# Recognizing a LysR Family Regulator with a Helical Minibinder

A phenylalanine in a loop between a helix and a strand was the most distinctive residue of this site, an aromatic ring among charged side chains and accessible backbone groups. The target was a LysR family transcriptional regulator from Alphaproteobacteria, possibly just one domain, and the binder an 85-residue miniprotein. All structures and binding effects here were model predictions, and experiments might show otherwise.

Target sequence: MAKSDNLNRLAYFVAVFETGSFTLAAERLGVGKSIVSRQITQLERELGVFLLVRTTRKVAPSKAGQVFYMRCRKILALADQAFAEMSRMKTALQ

Starting binder: MSIREEFKEVFVDEVAKYQGQSREDVESIVDAKAKNQGGLNVSVLEKLKESLVEVLEALGLSKELKEFKKEAEKFLKKIRKEENQ

In the starting design, which was the first running best, binder residues Phe11, Val26, Ile29 and Val30 gathered around the target's Phe50. The binder's Gln19, Lys33, Asn36 and Glu54 formed hydrogen bonds to target backbone, and its Gln21 to the target's Thr41 and Glu44. Every mutation below was made in the binder.

## 1. G20A+I29V+E54D

With G20A+I29V+E54D, the binder was predicted to rank far below the running best. Ala20, in a loop, gained a backbone hydrogen bond to the target's Arg54 and contact with Thr55. However, the smaller Val29 in helix 2 no longer reached the target's Arg45, and Asp54 in helix 3 only grazed Lys63, giving up glutamate's backbone bond. Shortening both side chains plausibly outweighed the gain, though the effects could not be separated.

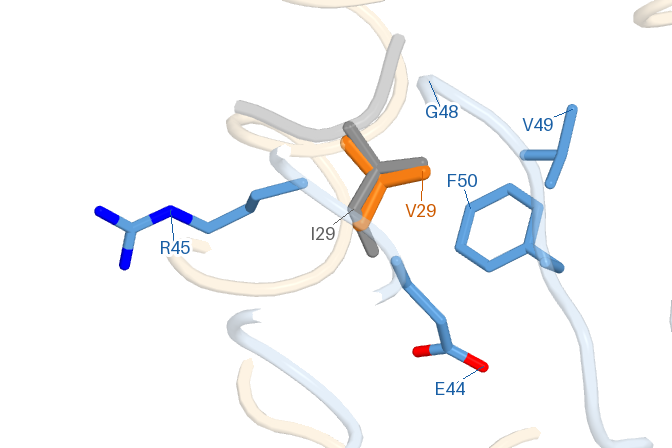
I29V beside target residues Glu44, Arg45, Gly48, Val49 and Phe50, with the old side chain gray, the new one orange and the target's residues blue. The close-ups each come from a single predicted structure, whose polar contacts are dashed; the text follows the consensus of the predictions, so the two can differ.

## 2. K33R+E54Y+L59M

With K33R+E54Y+L59M in place, predicted binding was weaker than for the running best. Arg33 in helix 2 still touched the target's Gly48 but lacked lysine's bond to its backbone, while Met59, like leucine, lay against Thr55. Tyr54 traded the bond to the target's Lys63 backbone for bonds to Gln66 and the Pro61 backbone. It also removed a negative charge beside Lys63, one possible cost among several.

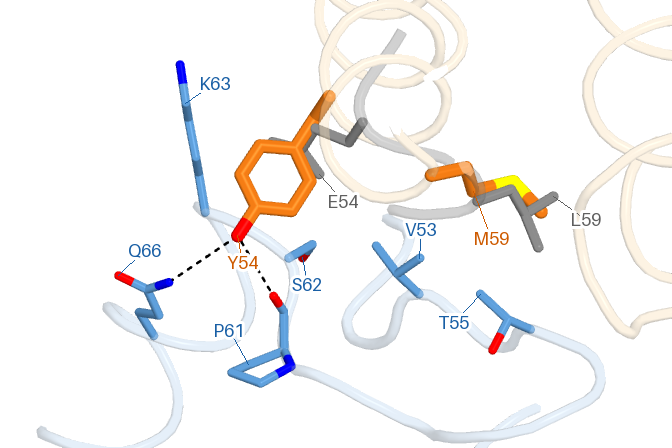
E54Y and L59M with target residues Val53, Thr55, Pro61, Ser62, Lys63 and Gln66.

## 3. Q21F

Computationally, the binder carrying Q21F bound much less favorably than the running best. Gln21, in the loop after helix 1, had hydrogen-bonded to the target's Thr41 and Glu44. Phenylalanine rested against Thr41, Phe50 and Arg54 but could make neither bond. A rigid ring may have fitted poorly in this largely polar corner.

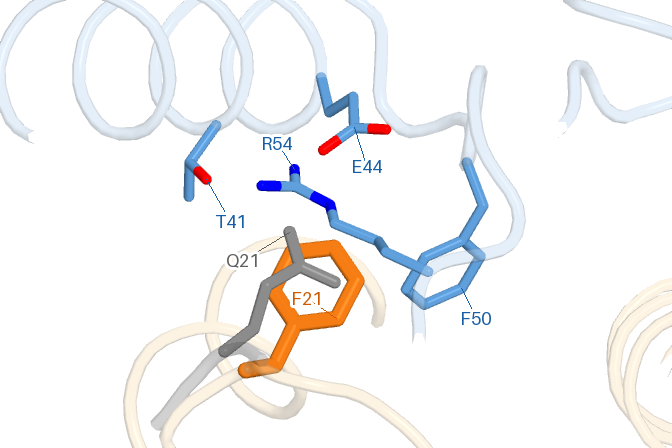
Q21F with target residues Thr41, Glu44, Phe50 and Arg54.

## 4. F11Y

When F11Y was introduced, the computed verdict for binding was impairment. Tyr11 in helix 1 met the target's Phe50 as phenylalanine had, but the binder's Val30 lost contact with that ring while Val15 gained it. The added hydroxyl found no partner on the target and may have disturbed the nonpolar cluster.

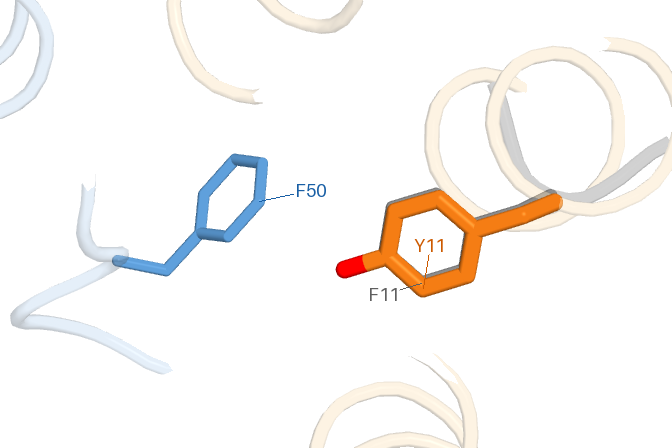
F11Y beside the target's Phe50.

## 5. Q21H

Were the binder to take on Q21H, the predicted result would be a large loss of binding. Histidine kept the hydrogen bond to the target's Glu44 but not that to Thr41, and the binder's Gln19 shifted its backbone bond from Arg54 to Leu52. Polar and nonpolar rings had now both fared badly at position 21, suggesting a problem of shape.

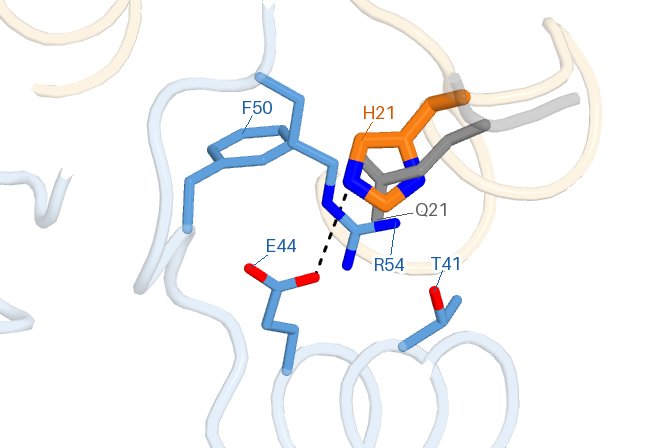
Q21H with target residues Thr41, Glu44, Phe50 and Arg54.

## 6. E54Q

With E54Q, the binder likely ranked far below the running best. Glutamine preserved the packing against the target's Ser62 and Lys63 and the bond to the Lys63 backbone, so the contacts offered no explanation. Since the amide is nearly the same shape as the carboxylate, lost attraction to positive residues such as Lys63 was a reasonable inference.

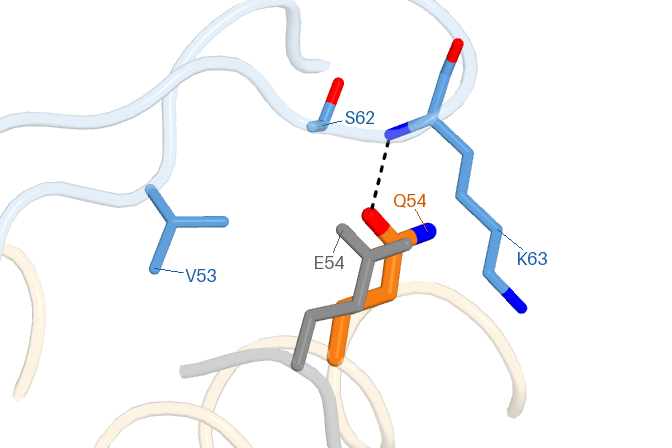
E54Q with target residues Val53, Ser62 and Lys63.

## 7. Q19Y

With Q19Y in place, modelled binding was much weaker than for the running best. Gln19 in helix 1 had lain against the target's Arg54 and bonded to its backbone. The tyrosine variant could not be placed reliably on the target, but a bulky ring would be unlikely to reproduce a slender amide's approach to the strand.

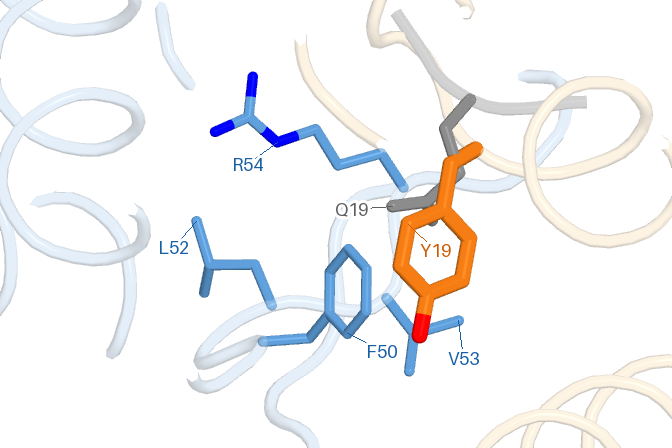
Q19Y with target residues Phe50, Leu52, Val53 and Arg54.

## 8. E54Y

In the calculations, the binder carrying E54Y compared very unfavorably with the running best. No dependable bound arrangement emerged, so nothing could be said about what replaced glutamate's contacts with the target's Ser62 and Lys63. The loss again fitted a need for negative charge, although why tyrosine did less harm alongside the other mutations of candidate 2 was unclear.

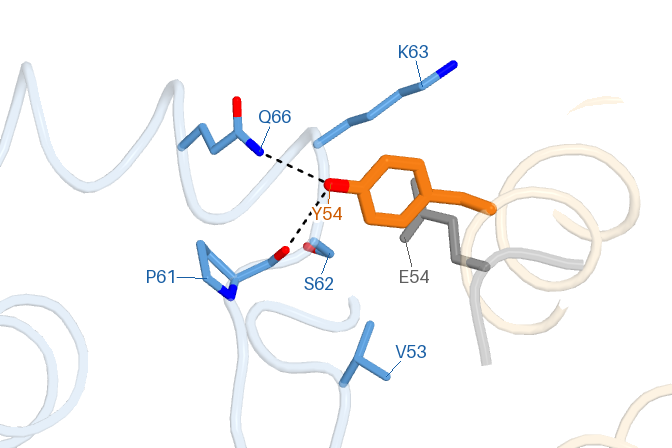
E54Y with target residues Val53, Pro61, Ser62, Lys63 and Gln66.

## 9. K33Q

For K33Q, the predicted verdict was essentially no change in binding, and the running best was retained. Gln33 stayed against the target's Gly48 without lysine's hydrogen bond to the backbone there. That bond and the positive charge therefore appeared dispensable, perhaps because water serves a flexible surface lysine about equally well.

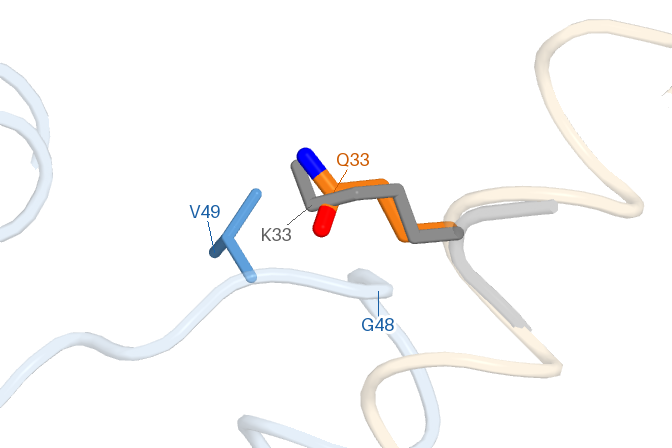
K33Q beside target residues Gly48 and Val49.

## 10. E54D

Were the binder to adopt E54D alone, a loss of binding would be expected. Aspartate formed a salt bridge with the target's Lys63 but surrendered the backbone bond and the contact with Ser62. The penalty was milder than for glutamine or tyrosine alone, suggesting that charge mattered most and that glutamate's extra methylene supplied useful reach.

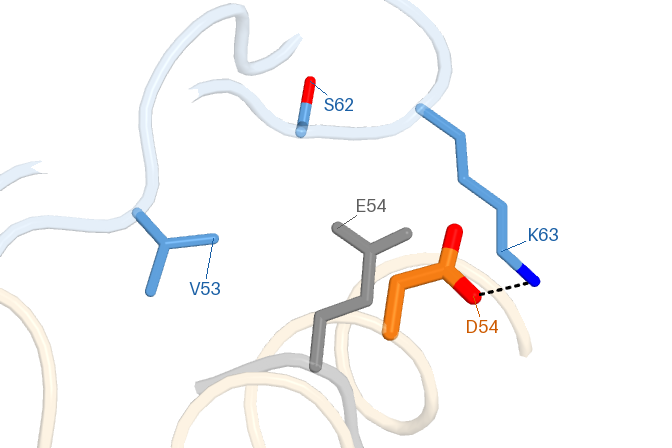
E54D with target residues Val53, Ser62 and Lys63.

## 11. L59H

With L59H, the binder was predicted to rank above the running best, and the mutation was carried forward. Leu59 in helix 3 had simply rested against the target's Thr55. Histidine kept that contact and added a hydrogen bond to the Arg54 backbone, probably satisfying a polar group that leucine could not. Binder Val15 also reached Phe50 and Gln19 bonded to the Leu52 backbone, but both contacts had appeared in poorer candidates too.

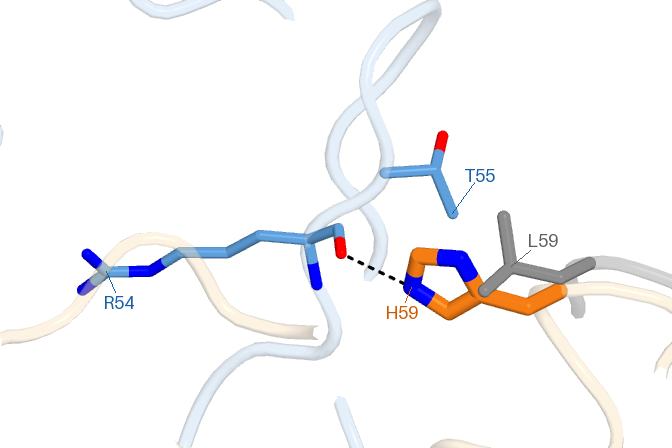
L59H beside target residues Arg54 and Thr55.

## 12. Q19W+S28P+E54D

With Q19W+S28P+E54D in place, computed binding was far weaker than for the running best. The complex was too uncertain for its contacts to be read. Tryptophan removed the amide that had bonded to the target's Leu52 and Arg54 backbone, proline risked distorting helix 2 opposite Arg45, and Asp54 had already proved costly alone. Any of these could have contributed.

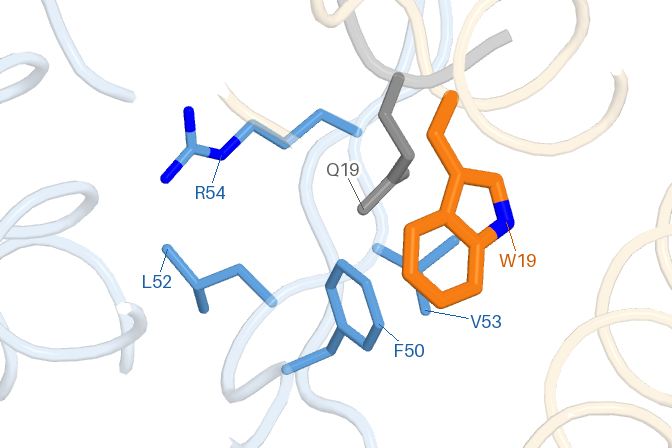
Q19W with target residues Phe50, Leu52, Val53 and Arg54.

## 13. S28G

Computationally, the binder carrying S28G bound more favorably than the running best, and replaced it. Ser28 in helix 2 had pressed against the target's Arg45, whereas glycine scarcely touched it. The backbone of binder Glu24, a turn earlier, now hydrogen-bonded to that arginine. Glycine usually destabilizes a helix, but here it may have cleared a path for the guanidinium group.

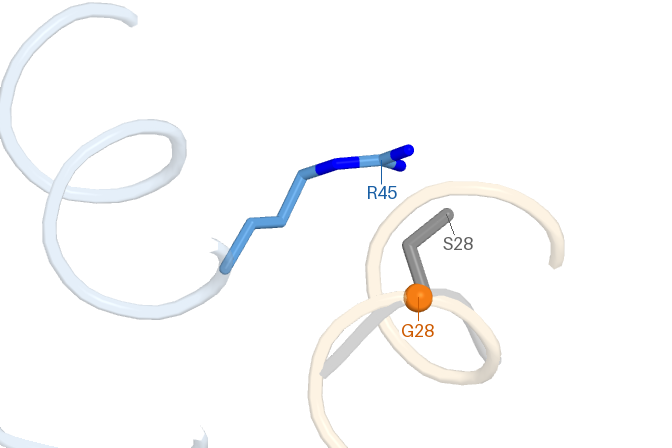
S28G beside the target's Arg45.

## 14. I29Q+S51V+E54M

When I29Q+S51V+E54M was introduced, the modelled verdict was severe impairment, and no trustworthy binding geometry was found. Ile29 had spanned the target's Glu44, Arg45, Gly48, Val49 and Phe50, so glutamine put a polar group at the heart of the interface. Met54 removed the charge near Lys63, and Val51 replaced a helix 3 serine that had only brushed Phe50. The first two were the likelier causes, though none was isolated.

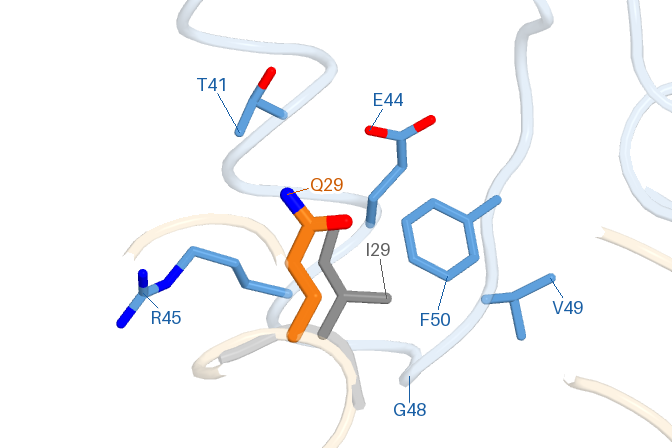
I29Q, with the variant laid onto the earlier design's pose, beside target residues Thr41, Glu44, Arg45, Gly48, Val49 and Phe50.

## 15. Q21L+K33A+S51Y

Were the binder to take on Q21L+K33A+S51Y, the predicted result would be an improvement in binding, and this candidate became the running best. Tyr51 filled in against the target's Phe50 and Ser62 and hydrogen-bonded to the Leu52 backbone, far beyond serine's marginal contact. Ala33 kept touching Gly48 without a bond. Leu21 lost glutamine's bonds and only skimmed Thr41 and Arg54, so those bonds were not essential in this setting. Tyrosine was the most plausible source of the gain, but it was never tested alone.

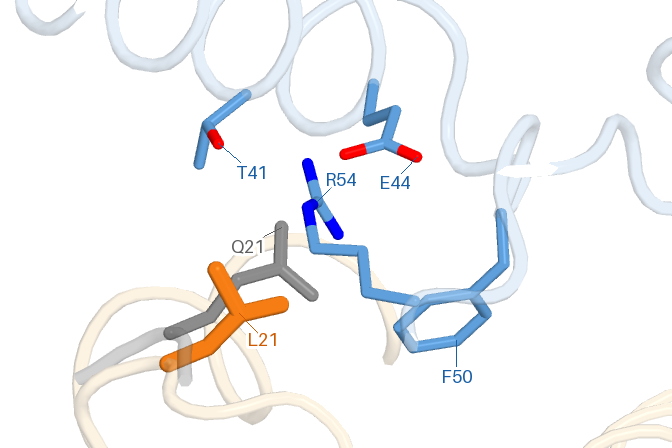
Q21L with target residues Thr41, Glu44, Phe50 and Arg54.

## 16. V26Y+G28A+A32V

With V26Y+G28A+A32V, the binder likely ranked below the running best. All three mutations enlarged side chains in helix 2. Tyr26 met the target's Phe50 as valine had, Val32 came up against Gly48, and Ala28 restored contact with Arg45 while the bond from the binder's Glu24 backbone disappeared. This agreed with the arginine needing room, although crowding at the other positions could also have been responsible.

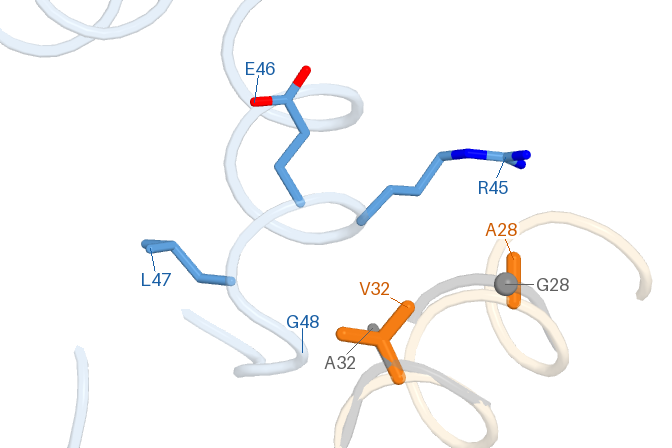
A32V and G28A with target residues Arg45, Glu46, Leu47 and Gly48.

## What the target wanted from a binder

The best design overall was candidate 15, which carried Q21L+S28G+K33A+S51Y+L59H. Its interface was modelled with confidence, and its predicted binding was far better than that of the starting design.

Final binder: MSIREEFKEVFVDEVAKYQGLSREDVEGIVDAAAKNQGGLNVSVLEKLKEYLVEVLEAHGLSKELKEFKKEAEKFLKKIRKEENQ

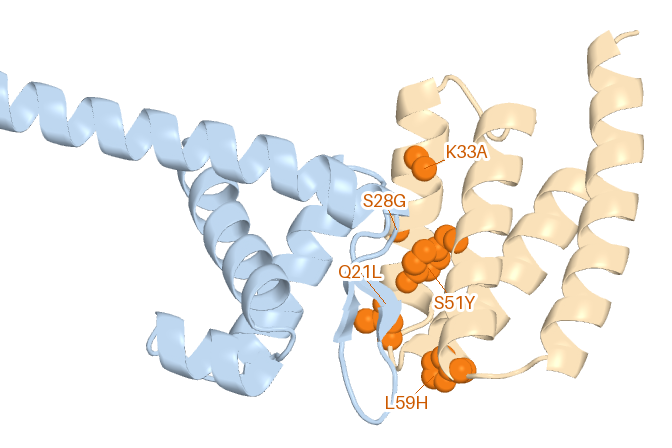
The whole final complex, with the target pale blue, the binder pale orange and side chains that differ from the start shown as orange spheres.

The predictions favored a largely nonpolar enclosure for the target's Phe50, built from binder Phe11, Val26, Ile29, Val30 and Tyr51. Around it, they favored side chains able to hydrogen-bond to target backbone: Tyr51 to Leu52, Gln19 and His59 to Arg54, and Glu54 to Lys63. Binder position 54 did best with both the charge and the length of glutamate. Glycine suited position 28, apparently leaving the target's Arg45 free to meet the binder's Glu24 backbone and form a salt bridge with Asp25. Position 33 needed neither charge nor a hydrogen bond.

The predictions disfavored rings at binder positions 19 and 21, a hydroxyl on Phe11, and every tested replacement of Glu54. Shrinking Ile29, making it polar or adding bulk along helix 2 also looked unwise, though that evidence came only from combined mutations.